Interviewer: The target is the transcriptional activator HlyU from Alphaproteobacteria: MSLFAKLFGGKSKPDATPKPESKPELYAADFRIFVEPIKEANGYRVAARIEKDIDGVTKTHMMIRADTMSSEDDARVASLHKAQVFIDQMGDGIFG

The starting antibody Fv is: VH: QITLKESGPTLVKPTQTLTLTCTFSGFSRVISGTAESWIRQPPGKALEWLASIDWNDKIFYNPSLKSRLTVTKDTSKNQVVLTMTNMDPVDTATYYCARNEDLAFAYWGQGTLVTVSS VL: DIQMTQSPSSLSTSVGDRVTITCRASQDIRYALAWYQQKPGKAPKLLIYDADILASGVASRFSGSGSGTDFTFTISSLQPEDVATYFCQQSYKFPFTFGQGTKLEIK

Folding the sequences together gives this model.
Amino acid sequence: MSLFAKLFGGKSKPDATPKPESKPELYAADFRIFVEPIKEANGYRVAARIEKDIDGVTKTHMMIRADTMSSEDDARVASLHKAQVFIDQMGDGIFG
Amino acid sequence: QITLKESGPTLVKPTQTLTLTCTFSGFSRVISGTAESWIRQPPGKALEWLASIDWNDKIFYNPSLKSRLTVTKDTSKNQVVLTMTNMDPVDTATYYCARNEDLAFAYWGQGTLVTVSS
Amino acid sequence: DIQMTQSPSSLSTSVGDRVTITCRASQDIRYALAWYQQKPGKAPKLLIYDADILASGVASRFSGSGSGTDFTFTISSLQPEDVATYFCQQSYKFPFTFGQGTKLEIK
Repeated sequence: MSLFAKLFGGKSKPDATPKPESKPELYAADFRIFVEPIKEANGYRVAARIEKDIDGVTKTHMMIRADTMSSEDDARVASLHKAQVFIDQMGDGIFG
Repeated sequence: QITLKESGPTLVKPTQTLTLTCTFSGFSRVISGTAESWIRQPPGKALEWLASIDWNDKIFYNPSLKSRLTVTKDTSKNQVVLTMTNMDPVDTATYYCARNEDLAFAYWGQGTLVTVSS
Repeated sequence: DIQMTQSPSSLSTSVGDRVTITCRASQDIRYALAWYQQKPGKAPKLLIYDADILASGVASRFSGSGSGTDFTFTISSLQPEDVATYFCQQSYKFPFTFGQGTKLEIK
């Protein structure tokens, strides 16, 4: 089973039971970072959903990293910091 | 489990084009922020990053060398190829391929010494 | 380009001693710093990434700290097999750049 499938809860369009939305961290003006580490057997995988509105369209990047951490709090801090560095480096280029 | 190996010529004459191939093996996961990279080290000097190709096949070149470098990737052969034009004796170095994970070079090939000499 | 300056350029000390190597970036690189060990004729080996995270399989005597521009690499108790050159590397901004290295020897 892929981490992508776990993160989104499946492949279908949103249904009547929407997922809980994490509170985003605003960064570098218009980026929204949703810190969302993924619970795994060995701990928490560093992950975040990064969004920005470009030309009236919401662009999304699912940041999933190789790192796992034993503490959810540590994984949340790492996820935020890695997302910020990624945005600083790539800018809008993270959306492809 | 991930391994990388450089192959190509060890002696090149000035003005010639160098072509190096990195062959890699191991399991591939879809993980953002990964890349295959070329890095060189002149004898006794610091490492110099040359180029990377990321998980989306986007290519980044060292700006000081961009006009001389081309990177291509053949996923079916697990290969990344570096081409560097107009070689000069100052380009004599050990050339490494490496895999970047989380912005660090976690896996390296053994390197290949390329000597540029008449 | 971001310049990475290491200090000292060489160091000679005794087995069991604490070793400290510093790396300074010419601008803020947040946490995007790695430390490598390189022995003669060998490829670099990743020791530390993200300034302070120990890479898999690396001995616990190695550690890193710092953020922004000033970074420190420490060997808590020097062992004979630690004779090598050590490099820092920033991965915050292209082009990625490396320090000039610190050659570590045993007296």

Designer: Every gain, loss and structure described here is computed, not measured.

Interviewer: Numbering sequentially along each chain, what does heavy G33→Q + light I53→Y do?

Designer: It ranks lower than the start, which remains the current lead. The CDR-H1 glycine only grazes target R65, and the CDR-L2 isoleucine brushes target M69. The variant cannot be placed reliably on the target, so its contacts are unknown, and neither mutation can be blamed alone.

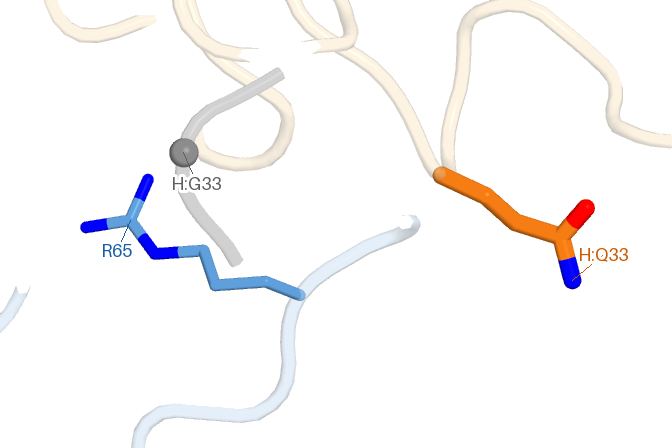
Heavy G33→Q, overlaid on the earlier pose near target R65, with the old side chain gray, the new one orange and target residues blue. Throughout, dashed lines are the polar contacts of just the one model drawn; the description keeps to bonds found in a majority of the models.

Interviewer: What about light Y92→L, in CDR-L3?

Designer: That is a poorer predicted binder. The tyrosine rests against target V85 and D88 and hydrogen-bonds to D88, while its backbone bonds to target Q89. The leucine variant's pose is uncertain, but losing both ring and hydroxyl plausibly matters on this partly polar surface.

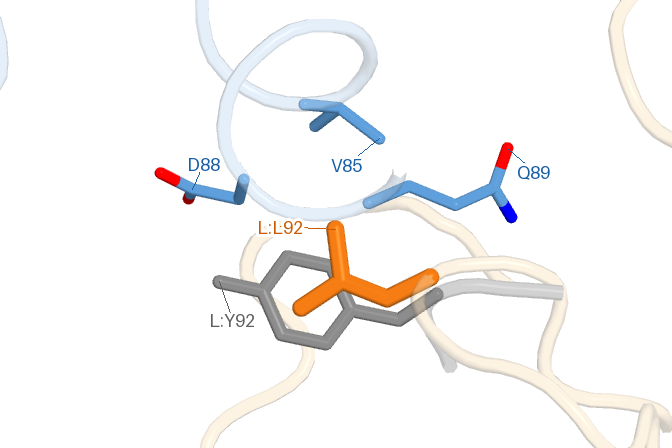
Light Y92→L, overlaid on the earlier pose beside target V85, D88 and Q89.

Interviewer: And heavy I31→F + light Y92→N?

Designer: The calculation disfavors the pair. Heavy I31, in CDR-H1, lies against target R65 and A66, and no dependable arrangement emerges for the variant. Removing light Y92 again could explain the loss, so this says little about the phenylalanine itself.

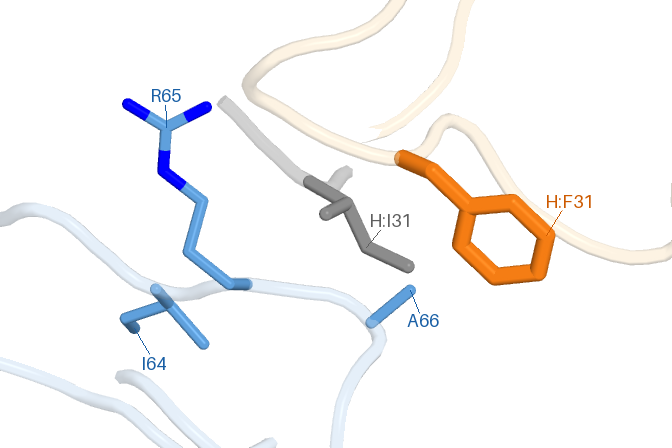
Heavy I31→F, overlaid on the earlier pose beside target I64, R65 and A66.

Interviewer: How does heavy D102→V fare in CDR-H3?

Designer: It is predicted to be damaging. The aspartate sits near the like charge of target D67, but also touches the positive target residues R65 and K82. Valine gives no trustworthy pose. Those positive neighbors may make an acid worthwhile despite the repulsion.

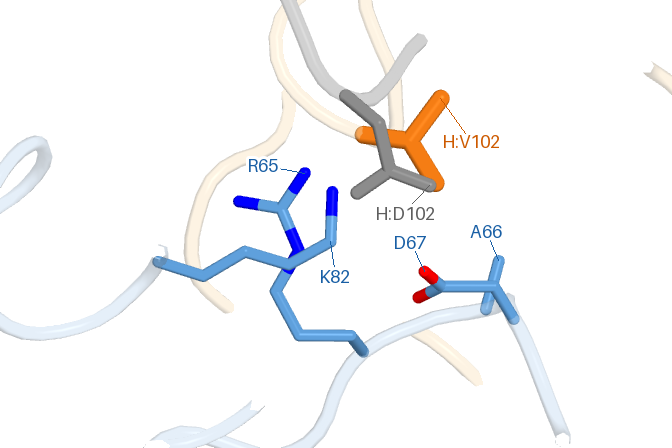
Heavy D102→V among target R65, A66, D67 and K82.

Interviewer: What happens with light Y49→N, in the framework?

Designer: A predicted loss. The tyrosine leans on target D67 and hydrogen-bonds to it. Asparagine may be too short to do the same, though the variant's placement is too uncertain to tell.

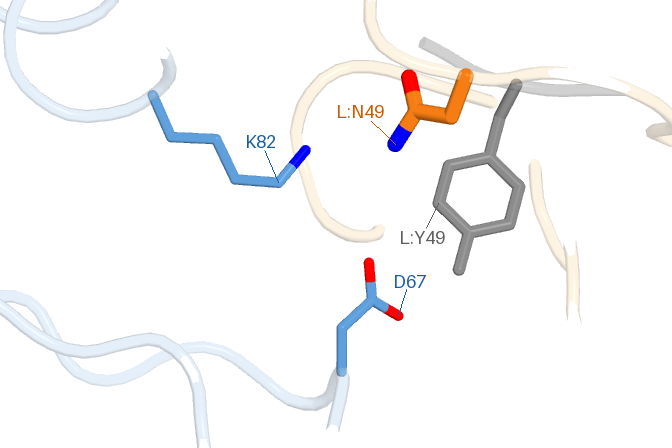
Light Y49→N near target D67 and K82.

Interviewer: And heavy S32→Y, in CDR-H1?

Designer: It ranks lower, so the start is still the current lead. The serine hydrogen-bonds to the backbone of target I64, in a strand, through both its backbone and its side chain. The new contacts are unresolved, but such a close approach probably leaves little room for a ring.

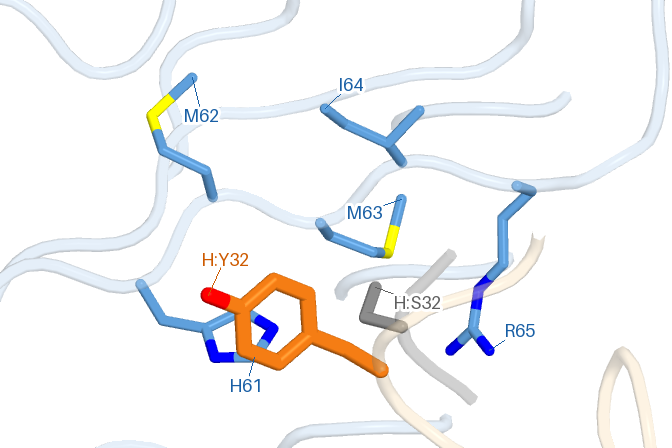
Heavy S32→Y alongside target H61 through R65.

Interviewer: What does heavy L103→D do in CDR-H3?

Designer: It is a better predicted binder and becomes the current lead. Leucine makes a nonpolar contact with target V85, whereas aspartate forms salt bridges with target R65 and K82. Heavy D102 also gains contact with target A66, including a hydrogen bond to its backbone. Pairing with the positive charges seems worth more than the hydrophobic contact.

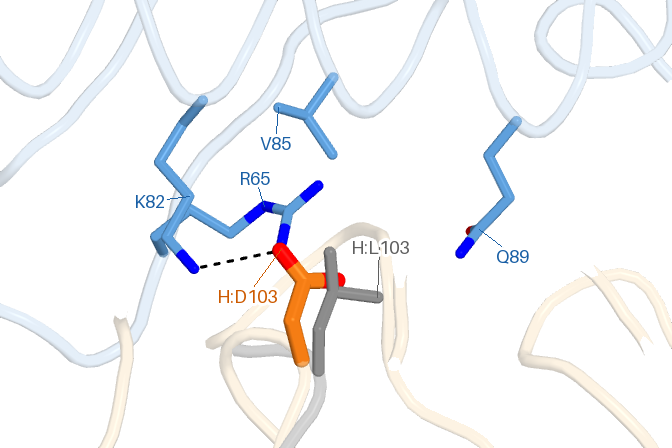
Heavy L103→D among target R65, K82, V85 and Q89.

Interviewer: On that background, what about heavy R29→H, in CDR-H1?

Designer: It ranks about level and is not kept. In the current lead, arginine forms a salt bridge with target E40 but lies near the positive target R45. Histidine makes no lasting contact, so losing an attraction and a repulsion together may cancel out.

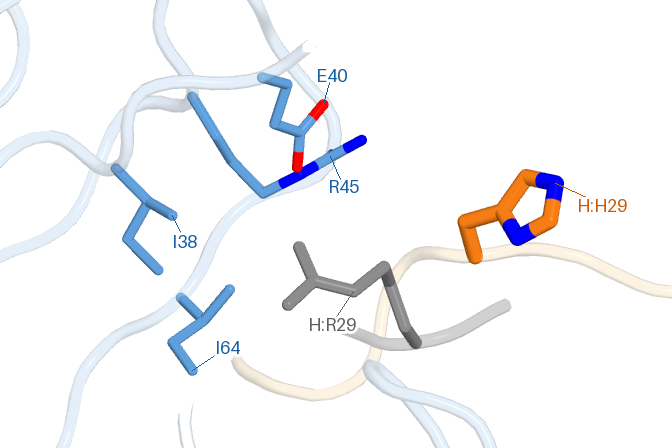
Heavy R29→H near target E40 and R45.

Interviewer: And heavy I31→Y, in the same loop?

Designer: The calculation favors it, and it is carried forward. Isoleucine now only skims target I64, while tyrosine lies against target R45, I64, R65 and A66. The backbone of heavy S32 also gains a hydrogen bond to target R65. The broad ring likely covers surface that isoleucine cannot reach.

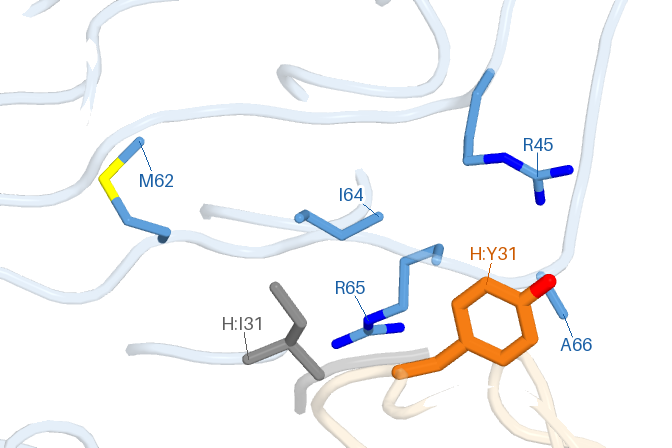
Heavy I31→Y with target R45, I64, R65 and A66.

Interviewer: How does light I53→K compare?

Designer: A predicted gain, which joins the current lead. The marginal contact with target M69 becomes a firm one, and heavy S32 settles against target M63. No salt bridge appears, so the benefit may come from lysine's flexible hydrocarbon stem fitting against methionine.

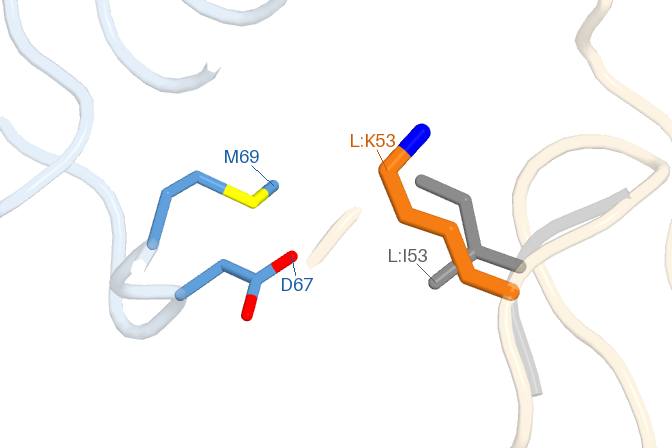
Light I53→K near target D67 and M69.

Interviewer: What about heavy F60→R + heavy D103→E?

Designer: The pair is predicted to be tolerated, with no clear change, and the current lead stays. In CDR-H2, arginine largely gives up phenylalanine's contact with target M90, while the CDR-H3 glutamate keeps the bridges to target R65 and K82. Heavy W55 picks up M90, and heavy D102 bridges to R65. These shifts may offset each other, but the mutations' effects cannot be separated.

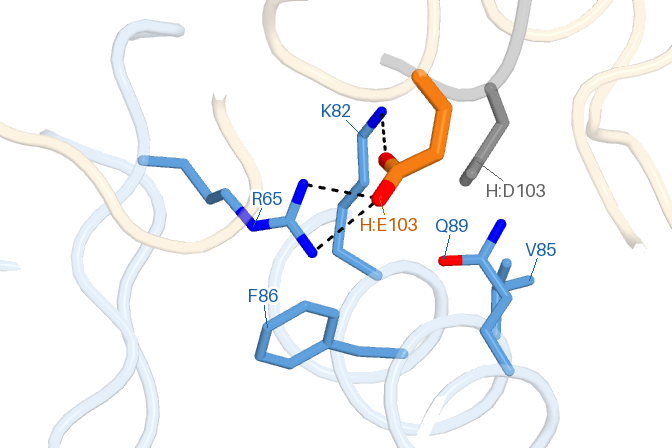
Heavy D103→E among target R65, K82, V85, F86 and Q89.

Interviewer: And heavy W55→Y, in CDR-H2?

Designer: It ranks about the same, so tryptophan stays. Either ring rests against target H61, suggesting that a smaller aromatic can serve here.

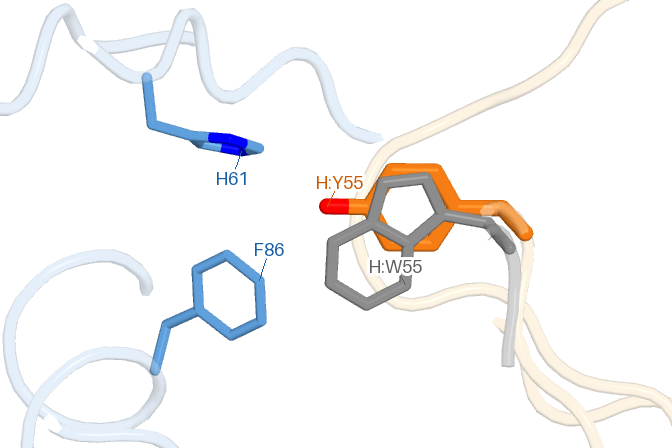
Heavy W55→Y beside target H61 and F86.

Interviewer: What comes of heavy S32→Q?

Designer: It is disfavored by the calculation. Serine hydrogen-bonds to target H61 and the I64 backbone while nestling against M63 and F86. Glutamine bonds to the backbone of target M62 and I64 but loses the rest, including the backbone-to-backbone pairing. Heavy W55 also loses target H61, and heavy E101 and D102 lose target A66. As with tyrosine, extra bulk seems to prevent a close fit.

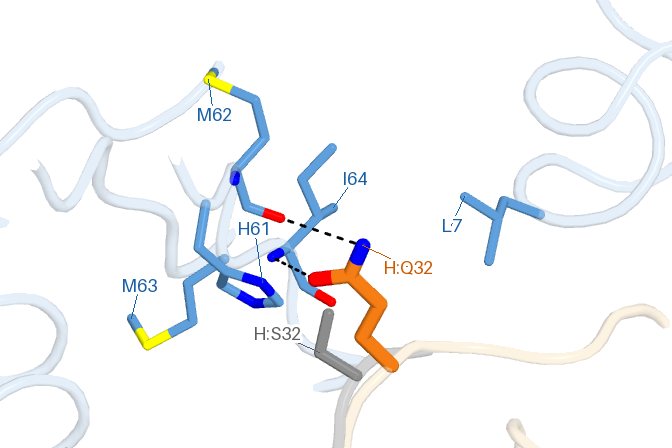
Heavy S32→Q near target H61 through I64, with the earlier binder overlaid on the new pose.

Interviewer: And heavy G33→H + heavy D102→Q?

Designer: That variant is a poorer predicted binder and is set aside. Where glycine just brushes target R65 and F86, histidine presses against both, reaches target H61 and M63, and hydrogen-bonds to R65. Glutamine, however, lacks aspartate's bonds to the backbone of target A66 and D67, and light Y49 loses its hold on D67. The disrupted network may outweigh the added contacts, though either mutation could be responsible.

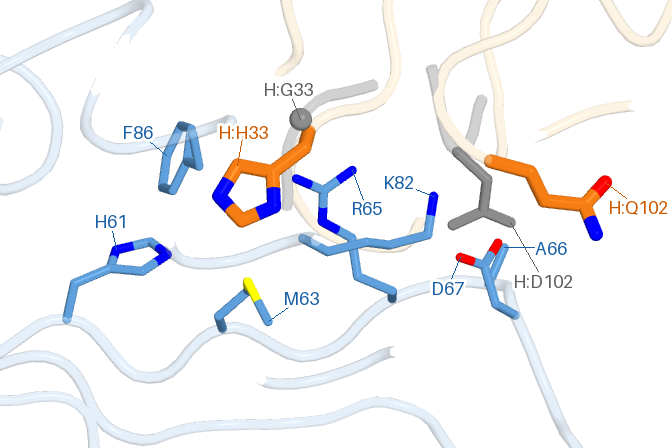
Heavy G33→H + heavy D102→Q with target H61, M63, R65, A66, D67, K82 and F86.

Interviewer: In CDR-L1, what does light R30→K + light Y31→F do?

Designer: It ranks higher, and both mutations are kept. Lysine retains arginine's contacts with target Y27 and V85 and its salt bridge to D88, but drops a hydrogen bond to Q84. Phenylalanine gives up tyrosine's bonds to the backbone of target H81 and K82, stays against H81 and V85, and now lies along K82, as does light D50. Closer packing on this helix may explain the gain, but the credit belongs to the pair.

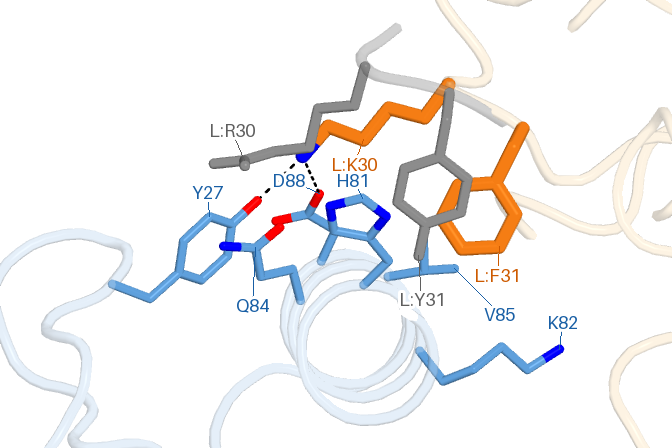
Light R30→K + light Y31→F with target Y27, H81, K82, Q84, V85 and D88.

Interviewer: And light A32→V, next door?

Designer: It is predicted to be advantageous and becomes the current lead. Alanine scarcely reaches target V85, while valine sits snugly against it, and heavy D103 gains a hydrogen bond to target Q89. In exchange, heavy F60 loses target M90, light K30 its bridge to target D88, and light Y92 its backbone bond to Q89. Better hydrophobic filling may help, but the contacts alone do not explain the balance.

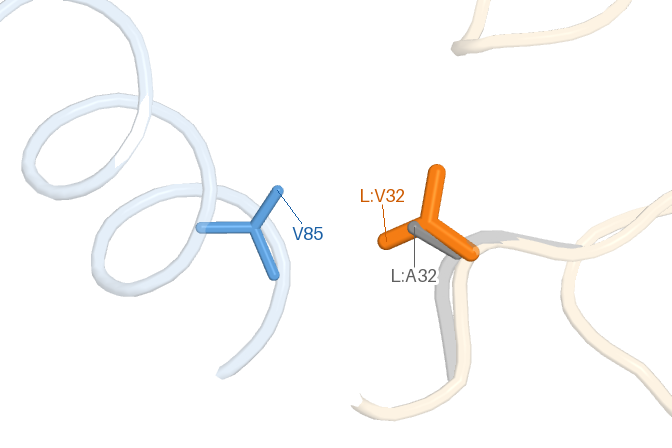
Light A32→V beside target V85.

Interviewer: Which design is best overall?

Designer: The one carrying heavy I31→Y + L103→D and light R30→K + Y31→F + A32→V + I53→K. It is a far better predicted binder than the start, with a confidently modelled interface.

Its sequence is: VH: QITLKESGPTLVKPTQTLTLTCTFSGFSRVYSGTAESWIRQPPGKALEWLASIDWNDKIFYNPSLKSRLTVTKDTSKNQVVLTMTNMDPVDTATYYCARNEDDAFAYWGQGTLVTVSS VL: DIQMTQSPSSLSTSVGDRVTITCRASQDIKFVLAWYQQKPGKAPKLLIYDADKLASGVASRFSGSGSGTDFTFTISSLQPEDVATYFCQQSYKFPFTFGQGTKLEIK

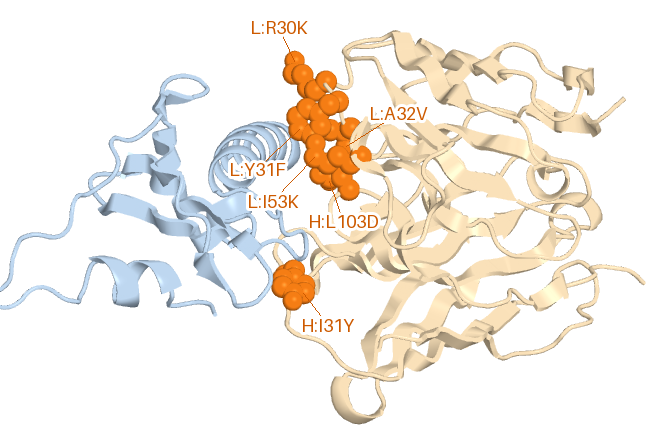
The whole final complex, with the target pale blue, the binder pale orange and side chains that differ from the start as orange spheres.

Interviewer: So what does this target want from a binder?

Designer: The predictions favor an acid at heavy 103, between target R65 and K82, with aspartate at heavy 102 bonding to the backbone of target A66 and D67. Along the target strand ending at I64, they favor a broad tyrosine at heavy 31 beside a small serine at heavy 32, with tryptophan or tyrosine at heavy 55.

Against the target helix around V85, they favor valine at light 32 and tyrosine at light 92, with phenylalanine at light 31 supported only together with lysine at light 30. Tyrosine at light 49 suits target D67, and lysine at light 53 suits target M69.

They argue against enlarging heavy S32, making heavy D102 hydrophobic, or trading light Y49 or Y92 for smaller side chains. Enlarging heavy G33 is also suspect, though that evidence comes only from paired mutations.